Interviewer: The target is the major paralogous domain-containing protein from Fibrobacter, possibly a single domain of it: MKMYQMLFGIAALGVSCFNAACSFDDSSSSAVKPDYTVYEGTLVDERDGQVYKTVTIVDKYDDSVTWMAENLNFEPKIGKSFCHECEKYGRLYTWAAAVDSAAEFSDEAKGFGFHNFMLSGYIELEGHVRGVCPEGWRLIDYNDFDWFRMLTKSGDPVNYAVKMMKSATDWNGIDEFGLNILPAGYHYEGTYYATPSAEPEHVVEWREGGEAAYFWTSNDHGNADGAFAEYFAPENYDPVFPDVQKSKVLTKFYGLSVRCIKR

The starting nanobody, numbered sequentially along its chain, is: QVQLQESGGGLEQPGGSLRLSCATSGVSVSSVNMGWYRQAPGKQRELVATFYINVFTDYADFVEGRFTISRDNAKNTVYLQMNGLRPEDTAVYYCHAEGADYSAQTAVEYWGQGTQVTVSS

Structure prediction before any mutation:
Amino acid sequence: MKMYQMLFGIAALGVSCFNAACSFDDSSSSAVKPDYTVYEGTLVDERDGQVYKTVTIVDKYDDSVTWMAENLNFEPKIGKSFCHECEKYGRLYTWAAAVDSAAEFSDEAKGFGFHNFMLSGYIELEGHVRGVCPEGWRLIDYNDFDWFRMLTKSGDPVNYAVKMMKSATDWNGIDEFGLNILPAGYHYEGTYYATPSAEPEHVVEWREGGEAAYFWTSNDHGNADGAFAEYFAPENYDPVFPDVQKSKVLTKFYGLSVRCIKR
Amino acid sequence: QVQLQESGGGLEQPGGSLRLSCATSGVSVSSVNMGWYRQAPGKQRELVATFYINVFTDYADFVEGRFTISRDNAKNTVYLQMNGLRPEDTAVYYCHAEGADYSAQTAVEYWGQGTQVTVSS
Repeated sequence: MKMYQMLFGIAALGVSCFNAACSFDDSSSSAVKPDYTVYEGTLVDERDGQVYKTVTIVDKYDDSVTWMAENLNFEPKIGKSFCHECEKYGRLYTWAAAVDSAAEFSDEAKGFGFHNFMLSGYIELEGHVRGVCPEGWRLIDYNDFDWFRMLTKSGDPVNYAVKMMKSATDWNGIDEFGLNILPAGYHYEGTYYATPSAEPEHVVEWREGGEAAYFWTSNDHGNADGAFAEYFAPENYDPVFPDVQKSKVLTKFYGLSVRCIKR
Repeated sequence: QVQLQESGGGLEQPGGSLRLSCATSGVSVSSVNMGWYRQAPGKQRELVATFYINVFTDYADFVEGRFTISRDNAKNTVYLQMNGLRPEDTAVYYCHAEGADYSAQTAVEYWGQGTQVTVSS
């Protein structure tokens, strides 16, 4: 609905019974423009027909970004992914699957999975990639969540942007942006040595489900062992600072959540 | 065979210092993420500091700049320098290594036996 400003005689802040003003939704003609506006939308992943909620955030300069408001739940044919309550939390992807090292969907990360030394020598994946995201979308990088920190106001609590990003109904956030970040945890599969004298154990575990969130990024670490993830810590992780969010380097074989941004 | 052996724990006064060592064999400390965790009685094991493969250190917020993780690649050893000790730092401190087994194409984690740190109240 459009609001009209009077060019001259500033719209009278008038009695609510003035019918000419009923053509728009506000009795004030000088409403303050918000620093940002959130629009809800949807995305159909044409590969499997799944429908995801999206959010578009438009700032006061009319610059916009569009995010998936759910974790990706697409099951690739080649890349490894795992389901731990994936109807609620989406699937968890190895880094090779997240960046699409197998080039199932694009060539942008071909060969950069867990053996970048074998295919491309000792080089890092650089730049944004589609990864396992739907066509026209990209995997996040480690700066993408930080953008929301610039939308908080003077006087907001410490880490308030993180609280604004997290789900209100299924976590401990307020979901102000509609991003609905969920505590999907991570998938571990590997060999576990509990002590130096313990027998090794092969384990397959869903760790920190309902407690923490981990997202793969397109940021490689520069060797074969790790890549950058964005980490949303459990409730009560830090007794002083609530709502901790930071980057971590994790082993590329871990299964983590994927979130996508429209290109 | 990968071995993580902690040493350097002990009894200290508030405000004092300790240096923990994790002597490592069977894997290069420069090829895996090395870290320190702690576990106080009745609490879950919690991260103290991590040295991500040759690049980053990361600290739990409760460290408040008092602890420094470092390593010596020639000795294949990781350290935790703990300054400004408080009674709340009383715990068993564990060395941790995390990496990939490329032959098995899986993750791998190793823990040490732990070393006790006690700060008098």

Designer: All structures and effects on binding here are computed rather than measured, reflecting how a prediction model judges the interface.

Interviewer: What happens with the binder's Val32 to Tyr in CDR1 and Gln105 to Arg in CDR3?

Designer: The design ranks higher and becomes the baseline. Position 32 has no consistent target contact either way. Arg105 lies against target Phe114 and Phe253, as glutamine did. Its positive charge may suit those aromatic rings, but the contacts don't show which change helps.

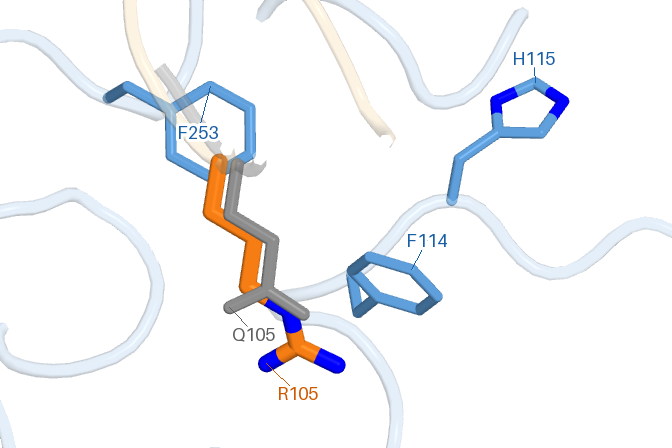
Gln105 to Arg beside target Phe114, His115 and Phe253, with the old side chain gray, the new one orange and target residues blue. Each close-up shows one of several predicted models, with close polar atoms joined by dashes; a bond that most other predictions lack is treated as absent in the text.

Interviewer: And Ser31 to Thr in CDR1, with Thr106 to Ala and Tyr110 to Arg in CDR3?

Designer: That ranks far lower, with no reliable predicted pose. In the baseline, Ser31 grazes target Asp225, Thr106 touches target Glu189, and Tyr110 rests on target Tyr193. Losing that aromatic pairing could be costly, though any of the three changes might be responsible.

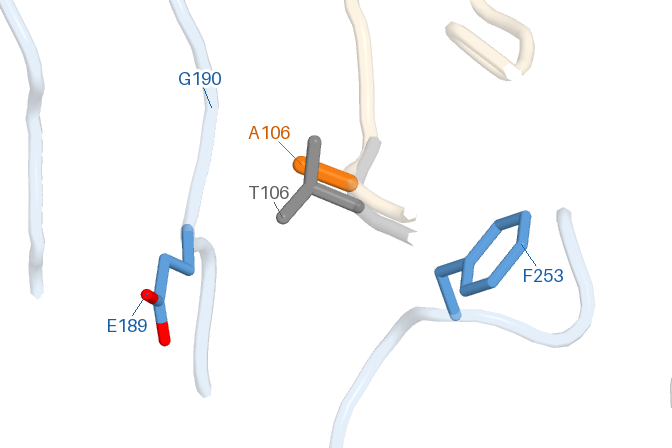
Thr106 to Ala, with target Glu189, Gly190 and Phe253.

Interviewer: What about Glu98 to Met alone, in CDR3?

Designer: It ranks lower. Methionine still touches target Tyr254 but loses glutamate's hydrogen bond to it. The binder's Ala107 also leaves that tyrosine, and its Asn33 loses a hydrogen bond to the backbone of target Val249. I infer that position 98 needs a well-placed polar group.

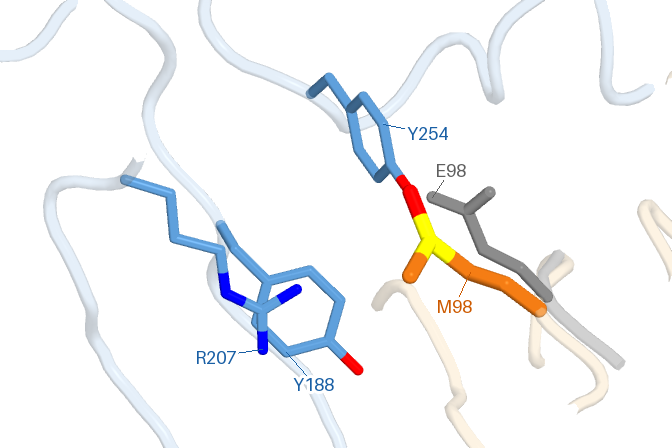
Glu98 to Met, with target Tyr188, Arg207 and Tyr254.

Interviewer: Suppose it is Glu98 to Leu, together with Thr106 to Val?

Designer: The pair ranks far lower, and the model finds no convincing placement. Leucine cannot hydrogen-bond to target Tyr254 either, while valine keeps threonine's shape but removes the hydroxyl beside target Glu189. Both losses of polarity may matter.

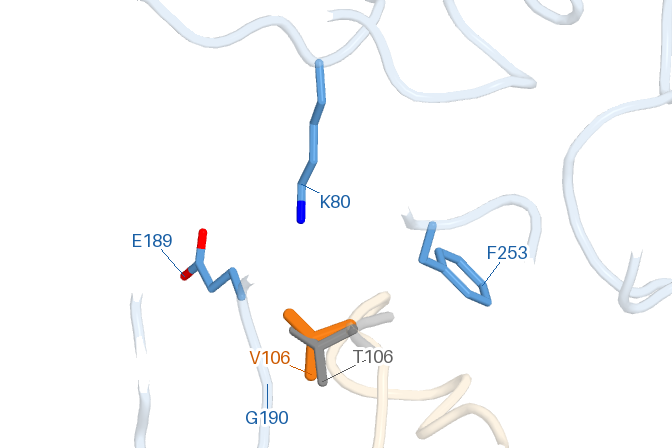
Thr106 to Val, with target Lys80, Glu189, Gly190 and Phe253.

Interviewer: How about Phe56 to Trp in CDR2, Glu98 to Asp and Tyr110 to Pro?

Designer: Far lower again, without a dependable pose. Tryptophan adds bulk where Phe56 meets target Phe228 and Val249. Aspartate keeps the charge but may fall short of target Tyr254. Proline removes the ring facing target Tyr193 and constrains the backbone. Their effects can't be separated.

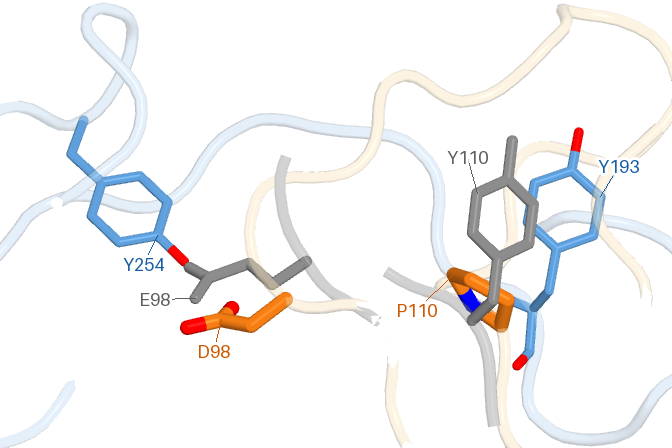
Glu98 to Asp and Tyr110 to Pro near target Tyr193 and Tyr254, with the variant laid onto the earlier pose.

Interviewer: What of Ser31 to Phe, Val55 to Gly in CDR2, and Tyr102 to Arg in CDR3?

Designer: This combination ranks higher, so all three enter the baseline. Phe31 reaches target Ala224. Tyr102 hydrogen-bonded to target Asp225, whereas arginine forms a salt bridge with it and a hydrogen bond to the backbone of target Asn223. Gly55 gives up valine's contacts with target His221, Phe228 and Val249, though the neighboring Asn54 now meets Val249. The charge pairing is a plausible contributor, but it isn't isolated.

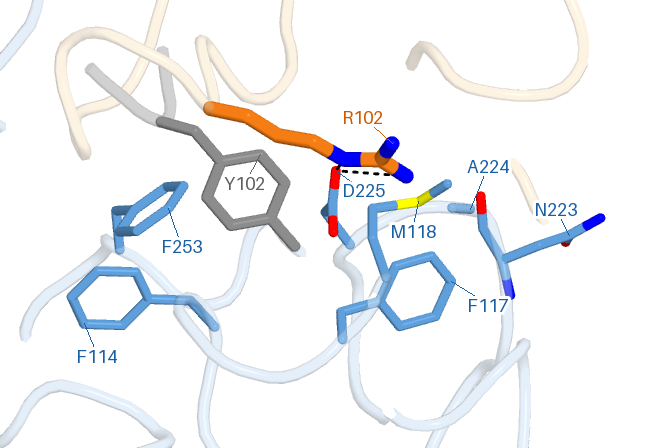
Tyr102 to Arg, with target Phe114, Phe117, Asn223, Asp225 and Phe253.

Interviewer: Within CDR1, how do Phe31 to Leu and Asn33 to Ile fare?

Designer: They rank lower. Leucine keeps the contact with target Ala224. Isoleucine touches target Leu250 but cannot replace asparagine's hydrogen bond to the backbone of target Val249. That lost bond is my suspect, although the smaller residue at 31 could contribute.

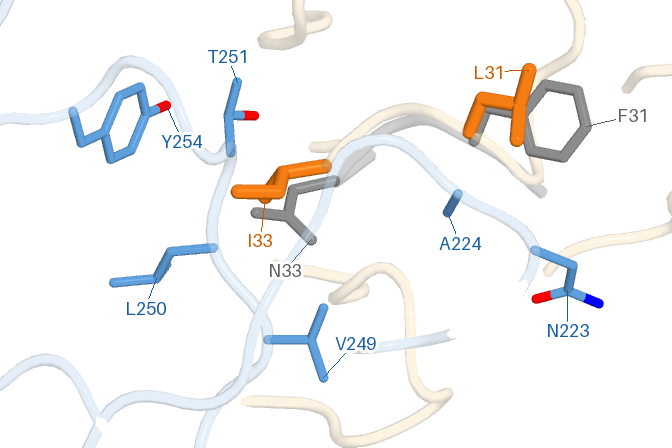
Asn33 to Ile and Phe31 to Leu, with target Ala224, Val249 and Leu250.

Interviewer: Now take Phe31 to Asp, with Arg102 to Pro and Glu109 to Asp in CDR3.

Designer: The result ranks far lower. Asp31 puts a negative charge near target Asp225, while Pro102 gives up the salt bridge to that residue and the hydrogen bond to target Asn223. Asp109 keeps the backbone pairing with target Thr191 and Tyr193, but the shorter side chain loses the salt bridge to target Arg207. All three plausibly worsen the charge match.

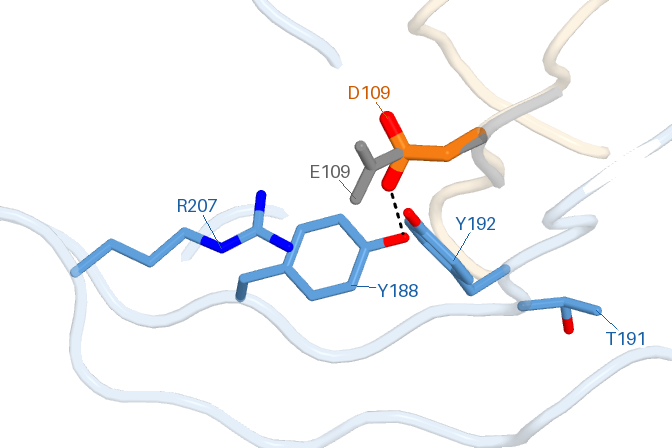
Glu109 to Asp, with target Tyr188, Thr191, Tyr192 and Arg207.

Interviewer: What does Asn54 to Met do in CDR2?

Designer: It ranks lower. Asparagine sat against target Val249, whereas methionine meets target His221. The binder's Tyr52 gains contact with Val249 but loses its hydrogen bond to target Lys248. Its Ile53 leaves Val249, and its Phe31 leaves target Ala224. The longer side chain seems to unsettle its neighbors.

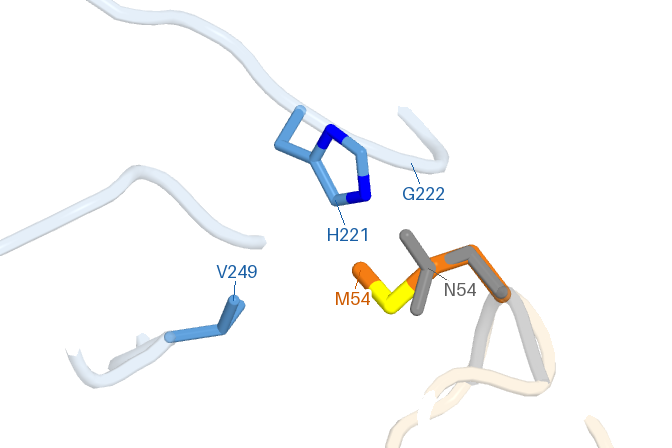
Asn54 to Met near target His221, Gly222 and Val249, with the old binder laid onto the new pose.

Interviewer: And Asn54 to Lys, with Asp101 to Asn and Arg102 to Asp in CDR3?

Designer: This design ranks far lower, leaving the pose uncertain. Asp102 would turn the attraction to target Asp225 into repulsion. Lysine brings another long side chain to position 54, while Asp101 only brushed target Phe253. The charge reversal is a likely cause, though unproven.

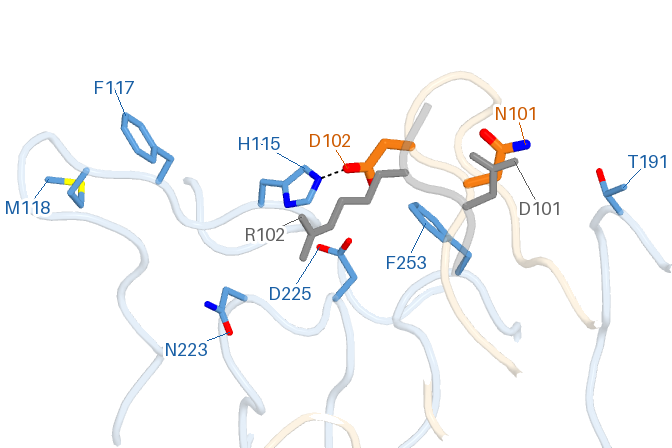
Arg102 to Asp and Asp101 to Asn, with target Phe117, Asn223, Asp225 and Phe253.

Interviewer: What comes of Tyr52 to Gly in CDR2?

Designer: It ranks higher and is carried into the baseline. Tyrosine touched and hydrogen-bonded to target Lys248, while glycine makes no lasting contact. Elsewhere, the binder's Glu109 gains a backbone hydrogen bond to target Tyr188. Removing the ring may let the binder settle better, but the contacts don't clearly explain the gain.

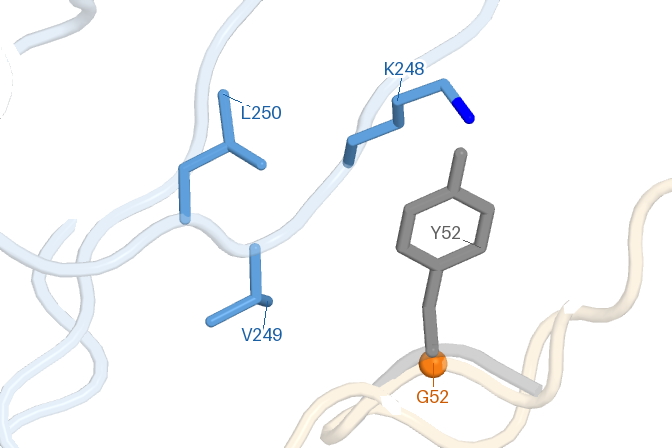
Tyr52 to Gly, with target Lys248, Val249 and Leu250.

Interviewer: How about Gly99 to Val and Ala107 to Ile, both in CDR3?

Designer: Together they rank far lower. Valine loses glycine's faint contact with target Thr251. Ile107 adds contact with target Phe253 but loses the backbone hydrogen bond to target Glu189. The binder's Phe31 and Ile53 also leave target Ala224, and its Asn33 loses the bond to target Val249. Added bulk at either position may displace the loops.

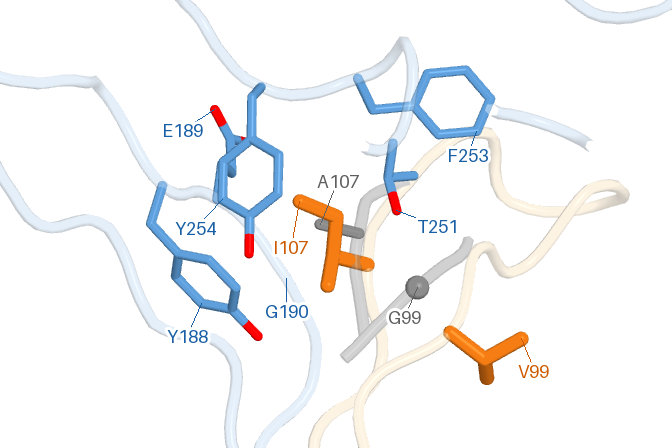
Ala107 to Ile and Gly99 to Val, with target Tyr188, Glu189, Thr251, Phe253 and Tyr254.

Interviewer: And Asn33 to Val, with Asp58 to Trp in CDR2?

Designer: Those rank far lower. Valine loses the hydrogen bond to target Val249. Tryptophan reaches target Tyr237 but gives up aspartate's salt bridges with target Lys246 and Lys248. The binder's Thr106 also loses its bond to the backbone of target Glu189. Its Glu98 gains a salt bridge to target Arg207, apparently too little to compensate.

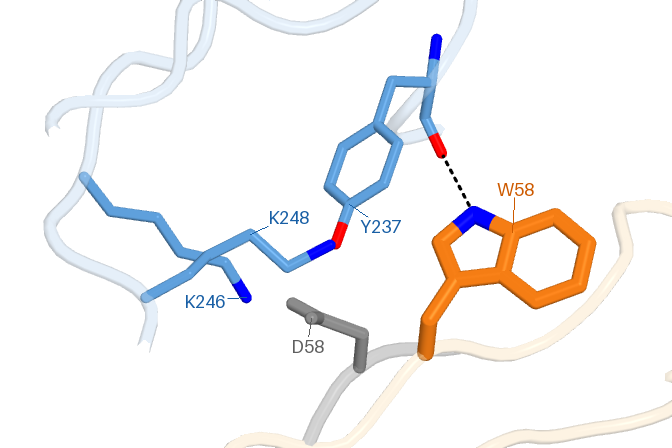
Asp58 to Trp, with target Tyr237, Lys246 and Lys248.

Interviewer: What about Arg105 to Ile?

Designer: That one ranks lower. Isoleucine still touches target Phe114 and Phe253, so hydrophobic contact alone seems insufficient. Arginine's reach or its attraction to aromatic rings may matter. The binder's Ile53 also loses target Ala224, and its Thr106 loses target Gly190.

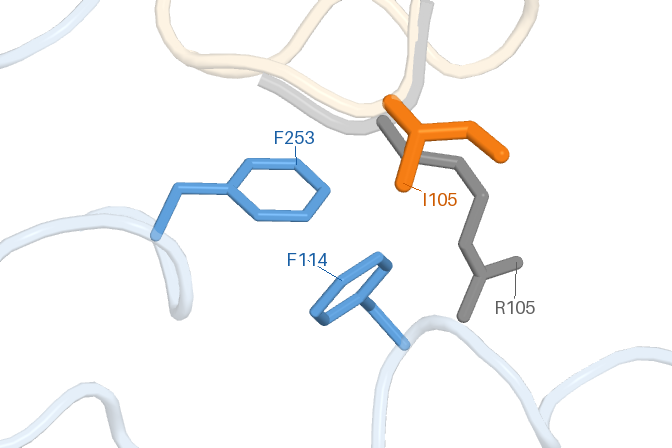
Arg105 to Ile, with target Phe114 and Phe253.

Interviewer: Which design comes out best overall?

Designer: The one carrying Ser31 to Phe, Val32 to Tyr, Tyr52 to Gly, Val55 to Gly, Tyr102 to Arg and Gln105 to Arg. It ranks far higher than the start, with a confidently predicted interface: QVQLQESGGGLEQPGGSLRLSCATSGVSVSFYNMGWYRQAPGKQRELVATFGINGFTDYADFVEGRFTISRDNAKNTVYLQMNGLRPEDTAVYYCHAEGADRSARTAVEYWGQGTQVTVSS

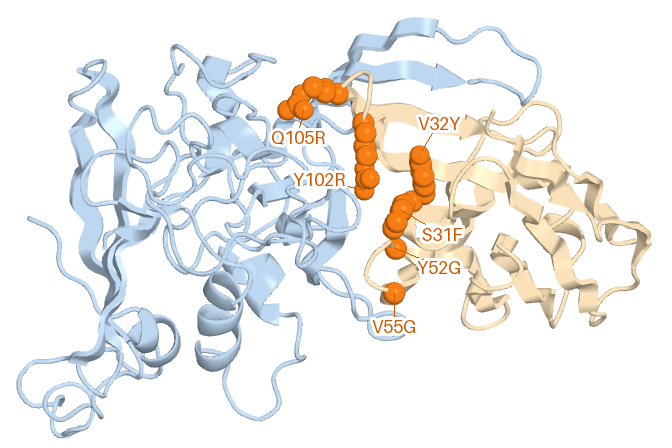
The whole final complex, with the target pale blue, the binder pale orange and side chains that differ from the start as orange spheres.

Interviewer: So what does this target want from a binder?

Designer: The predictions favor backbone pairing of the binder's Ala107, Glu109 and Trp111 with target Glu189, Thr191 and Tyr193, alongside Tyr110 resting on Tyr193. They favor matched charges: Arg102 for target Asp225, Glu109 for target Arg207, and Asp58 for target Lys246 and Lys248. They also favor hydrogen bonds from Glu98 to target Tyr254 and from Asn33 to target Val249, with Arg105 against the target's two phenylalanines and Phe31 against its Ala224. Glycine is preferred to tyrosine at 52.

They argue against acidic residues near target Asp225, hydrophobic replacements at 33, 58, 98 or 105, shorter acids at 98 or 109, and extra bulk at 54, 99 or 107. The single changes at 52, 54, 98 and 105 give the clearest evidence, while the rest is inferred from combined changes and modelled contacts.